# A helical minibinder for the exodeoxyribonuclease VII small subunit

A lone tyrosine stands out among the leucines, isoleucines and methionines of this helical binding site. It belongs to the small subunit of exodeoxyribonuclease VII from Anaerobiospirillum, the target of a 67-residue minibinder. Every structure and effect reported here was computed from a model, plausible but never checked by measurement.

Target sequence: MANENGLKSLDENLRQLEQLVSSLNDTSLSIDEAIARYSEGMNLAIECRKSMNEMSRKVTLVRQQAMQAMNQLNEDESAIKTDGMQNQPPVQ

Starting binder: SSSASSRRLSREERQRAVQELLRLFEEFLREFARAARSGDPDAASELLKEFQESFERWLAEVFGASA

The binder laid two helices across the site, with F25, F51 and F55 gathered around that tyrosine, target Y38. Each design made a few swaps in the incumbent, the best binder up to that point.

## Design 1

P to Y at position 41 and L to I at position 59 made the modelled interaction much weaker. Binder P41, at the start of the second helix, had rested on target M52, with a backbone hydrogen bond to R49. Tyrosine lost that bond and reached target L10, M52 and M55, while binder I59 lost leucine's contact with target I35. The pose shifted, perhaps to accommodate the large ring.

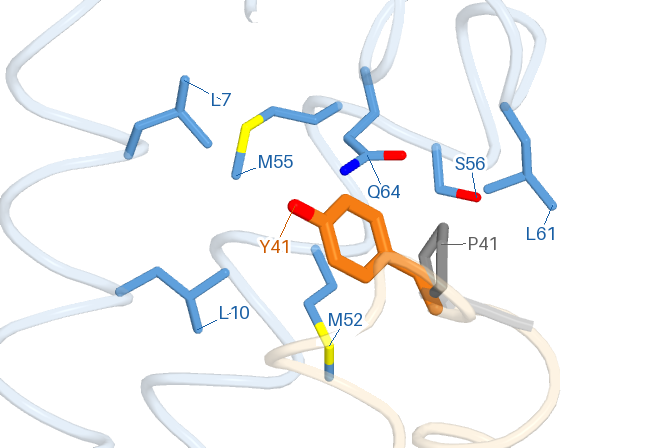
P to Y at position 41 near target L10, M52 and M55, with the old binder laid onto the new pose (old side chain gray, new orange, target residues blue). These views use one predicted model apiece and draw its polar contacts as dashes; the discussion ignores those that don't recur across predictions.

## Design 2

Swapping L to S at position 21, E to Q at position 26 and D to E at position 40 was far inferior by the score. The model could no longer place the binder with confidence. Binder E26 and D40 had only grazed the target, whereas L21 had covered target A34, so losing that hydrophobic side chain was the likeliest cause.

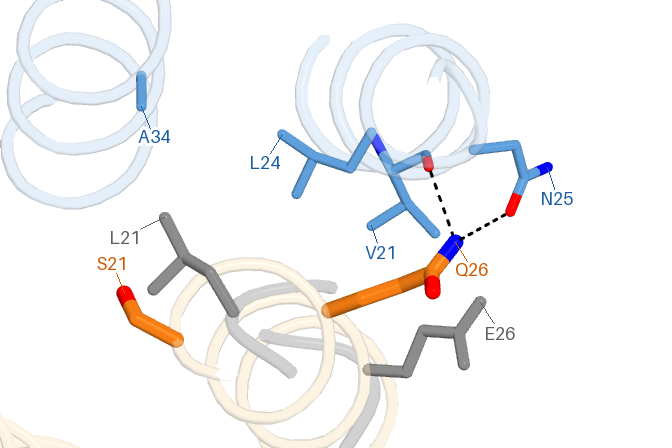
E to Q at position 26 and L to S at position 21, with target V21, L24, N25 and A34.

## Design 3

With F to N at position 32 and F to H at position 63, the modelled interaction weakened sharply. No reliable pose emerged. Binder F32 had lain against target L14, A45 and C48, and F63 against target I31 and I35. Both replacements were more polar, probably a poor match for surfaces with so few hydrogen-bonding partners.

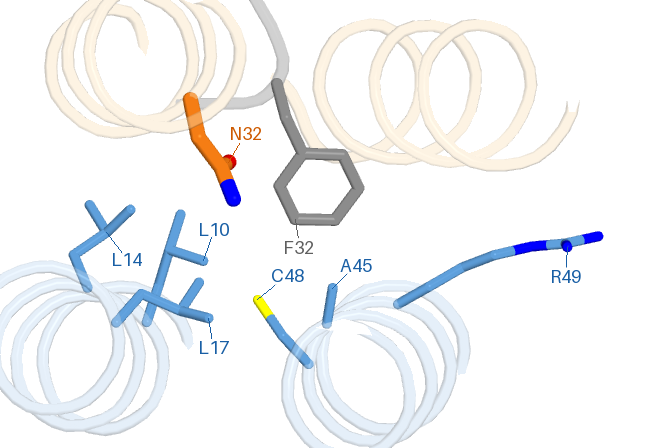
F to N at position 32, with target L14, A45 and C48.

## Design 4

R to E at position 14, F to Y at position 25 and F to H at position 51 gave a design much inferior by the score. Binder Y25 hydrogen-bonded to the backbone of target R37 and G41 but gave up phenylalanine's contacts with L17 and V21. Binder E14 bonded to the backbone of target I31, and H51 stayed on target Y38. Meanwhile binder F55 and L59 left target I35. The new hydrogen bonds apparently did not repay the lost packing.

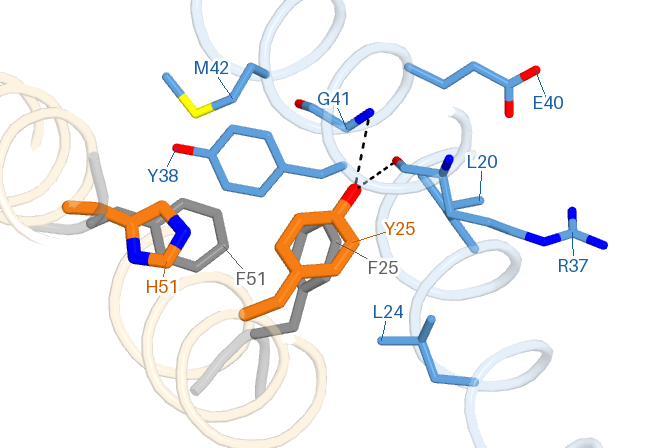
F to Y at position 25 and F to H at position 51, with target L24, R37, Y38 and G41.

## Design 5

The modelled interaction became far weaker after F to H at position 25 and A to D at position 35. The binder's placement became uncertain. Its F25 had sat among target L17, V21, L24, Y38 and G41, and its A35 had just brushed target M52. A polar ring in the first spot or a charge near the second could have been responsible.

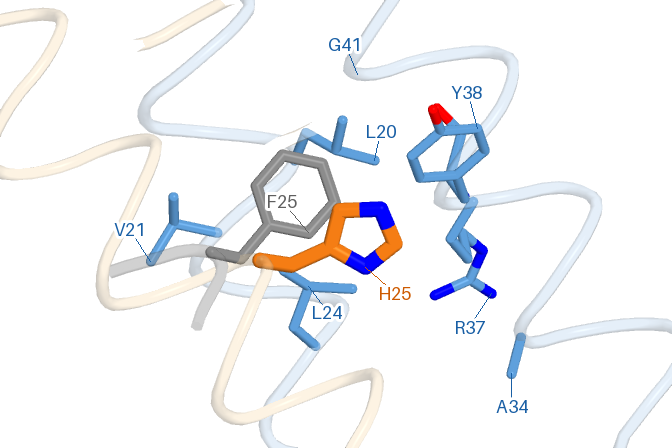
F to H at position 25, with target V21, L24, Y38 and G41.

## Design 6

L to H at position 21, F to L at position 28 and P to A at position 41 proved inferior by the score. Binder H21 left target A34 and only skimmed Y38, and binder L28 lost the ring's hold on target A45. Binder A41 scarcely reached target R49 and M52. Packing thinned at all three positions, which a new hydrogen bond from binder E26 to target N25 seemingly could not offset.

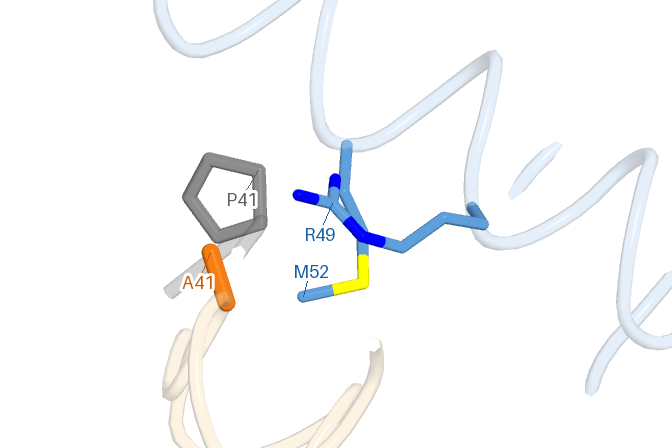
P to A at position 41, with target R49 and M52.

## Design 7

Combining A to M at position 17, F to R at position 32 and P to Q at position 41 greatly weakened the modelled interaction. The model found no dependable arrangement. Binder A17 had been marginal, beside target I31, and P41 had met target R49 and M52. The main suspect was arginine at 32, which would bring a charge into the nonpolar patch around target L14, A45 and C48.

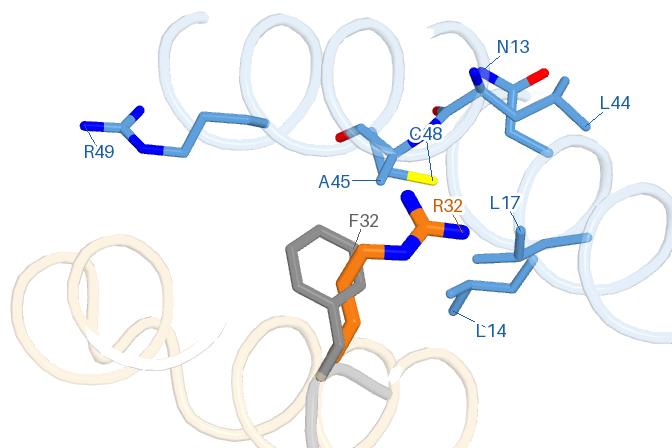
F to R at position 32, laid onto the earlier design's pose, with target L14, A45 and C48.

## Design 8

Q to P at position 15, F to R at position 32 and L to N at position 59 also came out far inferior by the score. Again the pose was unresolved. Arginine at 32 recurred, but there were other plausible causes: proline can disrupt a helix, and asparagine removed a leucine that had leaned on target I35.

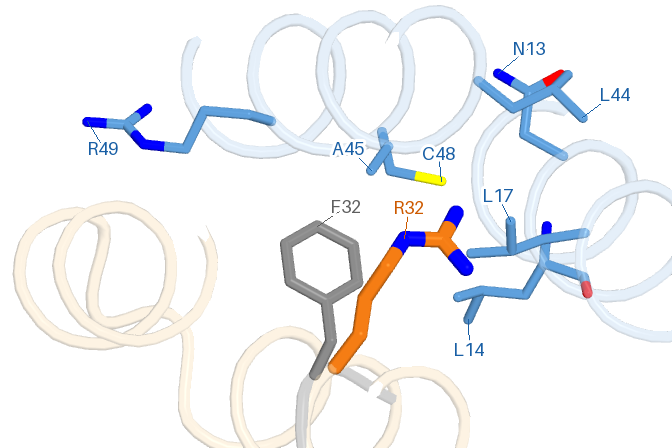
F to R at position 32, laid onto the earlier design's pose, with target L17, A45 and C48.

## Design 9

L to N at position 22, F to T at position 25 and F to Y at position 51 made the modelled interaction stronger. Binder Y51 still lay against target Y38, but now also hydrogen-bonded to its backbone and reached M42. The smaller binder N22 and T25 kept only target L24 from their former contacts. Nearby, binder V18 gained target L29, and binder L21 gained target I35 and Y38.

Removing bulk may have let the first helix settle closer, something the rings tried at 25 would not have allowed, though no swap was tested alone. This design became the incumbent, carrying all three swaps forward.

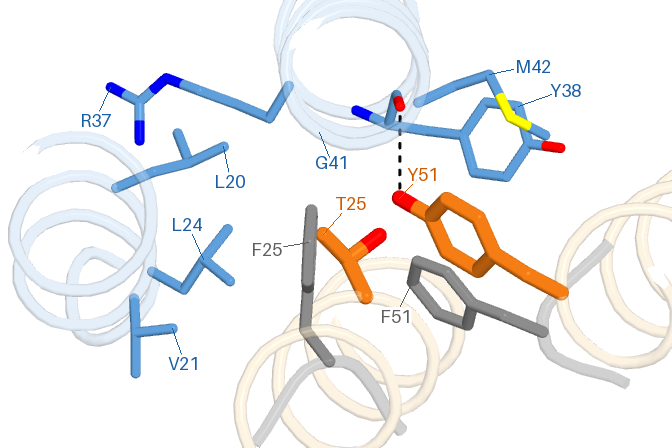
F to T at position 25 and F to Y at position 51, with target L24, Y38 and M42.

## Design 10

The pair P to M at position 41 and S to D at position 45 was superior by the score. Binder P41 had been touching target M52, and methionine spanned both M52 and R49. Its flexible chain may have suited this spot better than the tyrosine, alanine or glutamine tried earlier. At binder position 45, serine's hydrogen bond to target R49 became a salt bridge from aspartate. Either swap could have supplied the gain, and both were kept in the new incumbent.

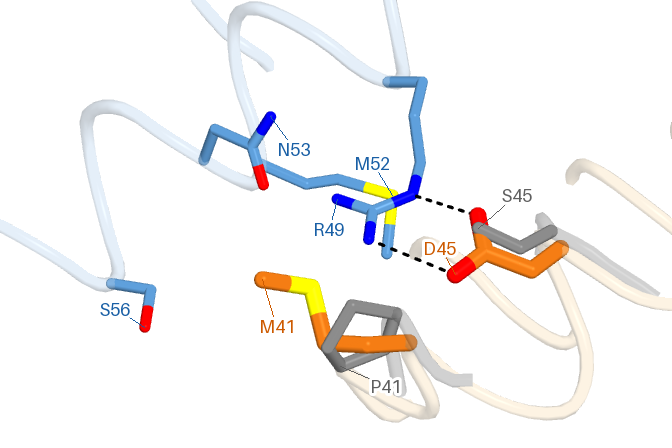
P to M at position 41 and S to D at position 45, with target R49 and M52.

## Design 11

R to P at position 11, R to E at position 14 and L to I at position 48 left the modelled interaction about as strong as before. Binder position 11 had no lasting target contact either way, and E14 loosened arginine's contact with target I31. Binder I48 lay on target M42 and A45, where leucine had met R49, apparently an even trade. The incumbent stayed.

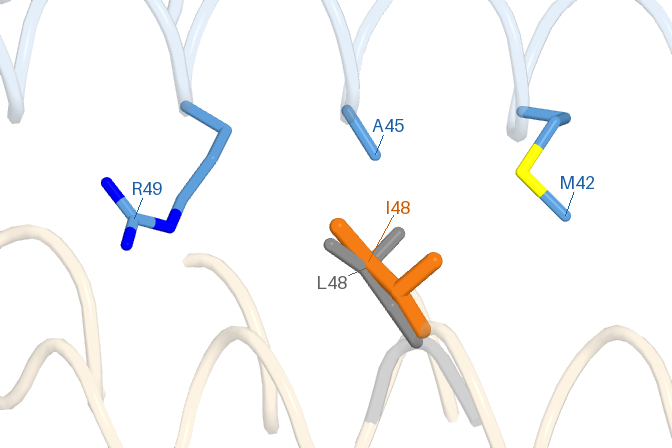
L to I at position 48, with target M42, A45 and R49.

## Design 12

The score hardly moved with F to L at position 32, L to I at position 48 and Y to F at position 51. Binder L32 kept target A45 but lost L17 and C48, and I48 again moved to target M42 and A45. Binder F51 retained target Y38 and M42 without the hydrogen bond. This suggested that the hydroxyl at 51 was dispensable, and that position 32 needed hydrophobicity more than a ring. None of the swaps was kept.

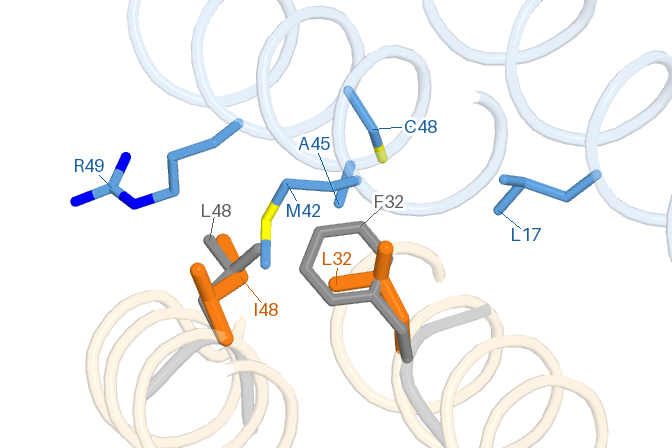
F to L at position 32 and L to I at position 48, with target L17, M42, A45 and C48.

## Design 13

A much weaker modelled interaction followed L to H at position 29, R to Y at position 37 and A to E at position 44. No trustworthy pose remained. Binder L29 had nestled against target L20, V21 and G41, binder R37 had formed a salt bridge with target E18, and binder A44 had sat on target M52. Making the two nonpolar positions polar could have hurt, as could removing the ion pair.

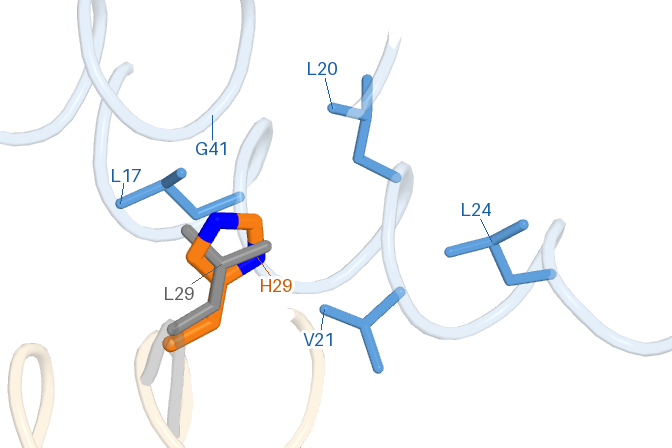
L to H at position 29, with target L20, V21 and G41.

## Design 14

R to E at position 14 and E to R at position 26 were level with the incumbent by the score. Binder E14 still touched target I31. Binder R26 kept glutamate's contact with target V21, and added packing and a backbone hydrogen bond with target L24. Charge seemed to matter little at these positions, and neither swap was retained.

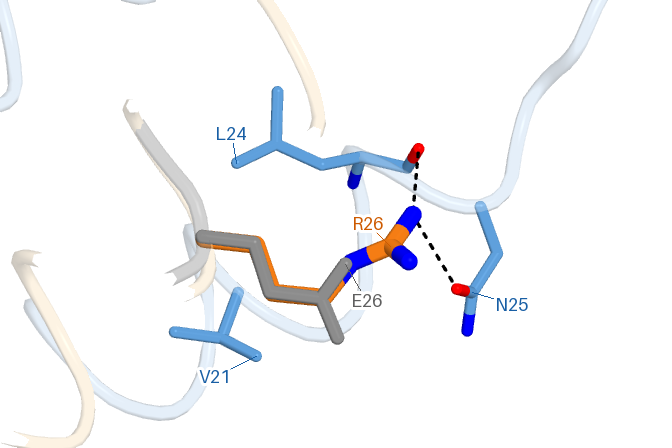
E to R at position 26, with target V21, L24 and N25.

## Design 15

After R to L at position 30 and D to E at position 42, the modelled interaction was essentially unchanged. Binder L30 touched target V21 just as arginine had, presumably standing in for its aliphatic stem. Neither acid at binder position 42 engaged the target consistently. The incumbent stood.

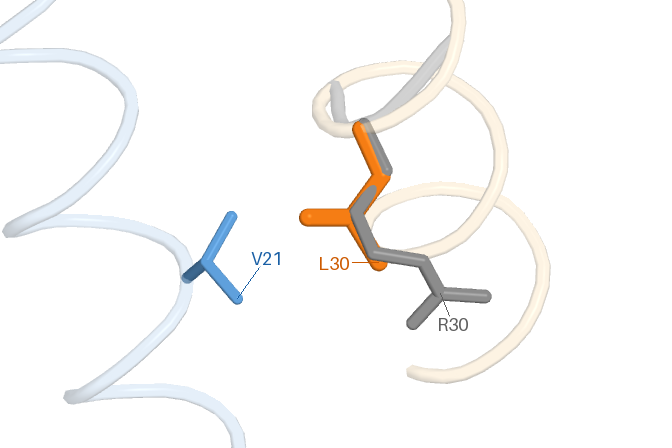
R to L at position 30, with target V21.

## Design 16

Q to G at position 52, F to Y at position 63 and A to T at position 65 roughly tied by the score. Binder position 52 stayed at the fringe of target Y38 and M42, and position 65 made no stable contact. Binder F63 by now only brushed target I31 and I35, and tyrosine brushed I31 alone. These peripheral positions probably had little to lose, and the swaps were dropped.

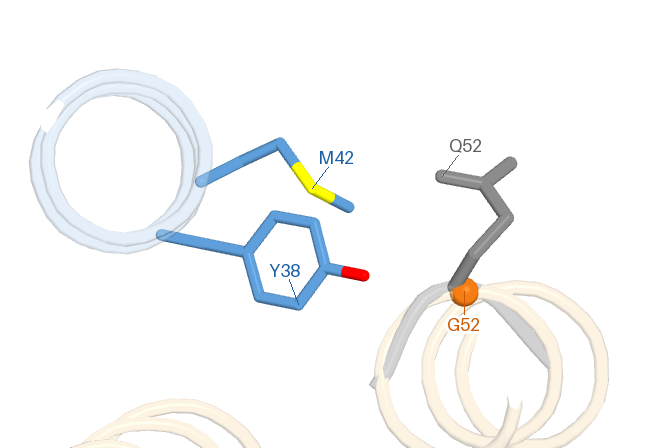
Q to G at position 52, with target Y38 and M42.

## Design 17

L to H at position 9, L to F at position 21 and L to W at position 29 weakened the modelled interaction. Binder H9 lost a faint contact with target I31. Binder F21 gained target L24 and R37 but lost I35, while binder W29 traded target L20 and G41 for L17. The salt bridge from binder R37 to target E18 disappeared, as did the hydrogen bond from binder Y51 to target Y38. The larger rings may have pushed the helices out of their close fit.

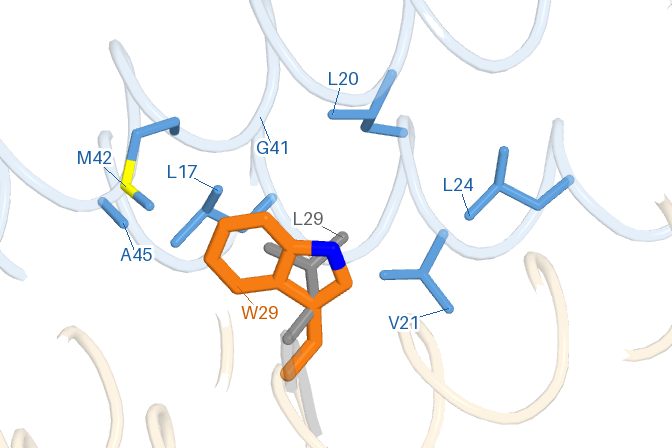
L to W at position 29, with target L17, L20, V21 and G41.

## Design 18

E to R at position 26 with A to I at position 33 made no real difference to the score. Binder R26 rested on target V21, as glutamate had. Binder I33 reached target L14, L17 and E18, where alanine had only skimmed L14. The contacts did not explain why this extra packing brought no gain, and the incumbent remained.

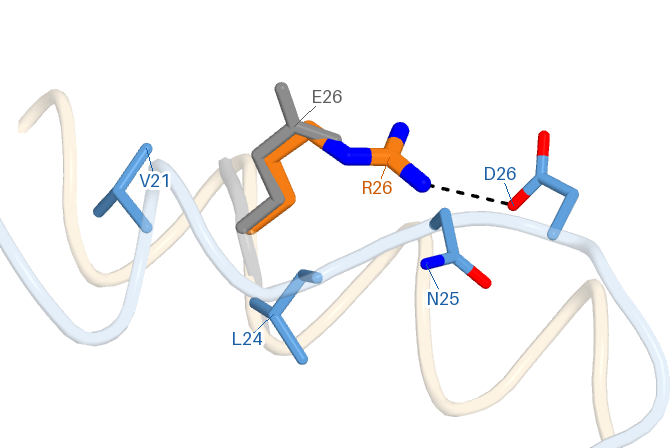
E to R at position 26, with target V21 and L24.

## What this target wants from a binder

Design 10 was the best overall, superior to the start by the score and with a confidently predicted interface. It carried L to N at position 22, F to T at position 25, P to M at position 41, S to D at position 45 and F to Y at position 51.

Final binder: SSSASSRRLSREERQRAVQELNRLTEEFLREFARAARSGDMDAADELLKEYQESFERWLAEVFGASA

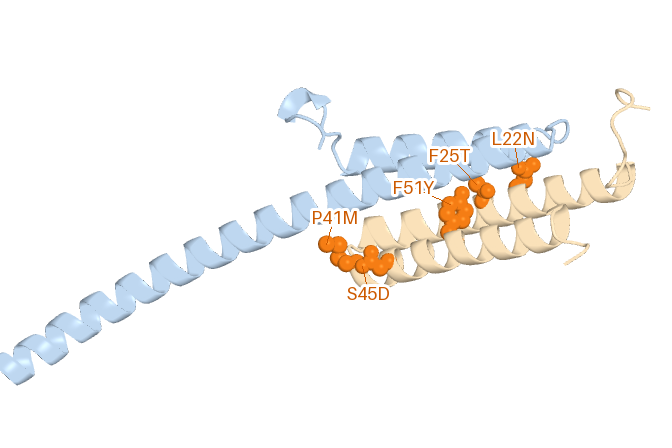
The final complex, with the target pale blue, the binder pale orange and the side chains that differ from the start as orange spheres.

The predictions favored a hydrophobic face with side chains sized to fit. On the binder's first helix, that meant leucine at 21 against target A34, I35 and Y38, leucine at 29 against target L20, V21 and G41, and phenylalanine or leucine at 32 against target A45. Binder V18 and F28 extended this face, and the smaller N22 and T25 were favored as part of a group. On the second helix, tyrosine or phenylalanine at 51 covered target Y38 and M42, while binder F55 and W58 met target I35.

At one end, the predictions favored binder M41 and D45 together, packing on target M52 and pairing with target R49. Binder R37 supplied another salt bridge, to target E18. Binder positions 14, 26, 30 and 42 tolerated substitution, and 48 accepted isoleucine.

The predictions disfavored designs with polar or charged side chains at binder positions 21, 29 or 32, polar rings at 25, or bulky rings at 21 and 29. Because swaps always came in groups, each of these single-position preferences remained an inference.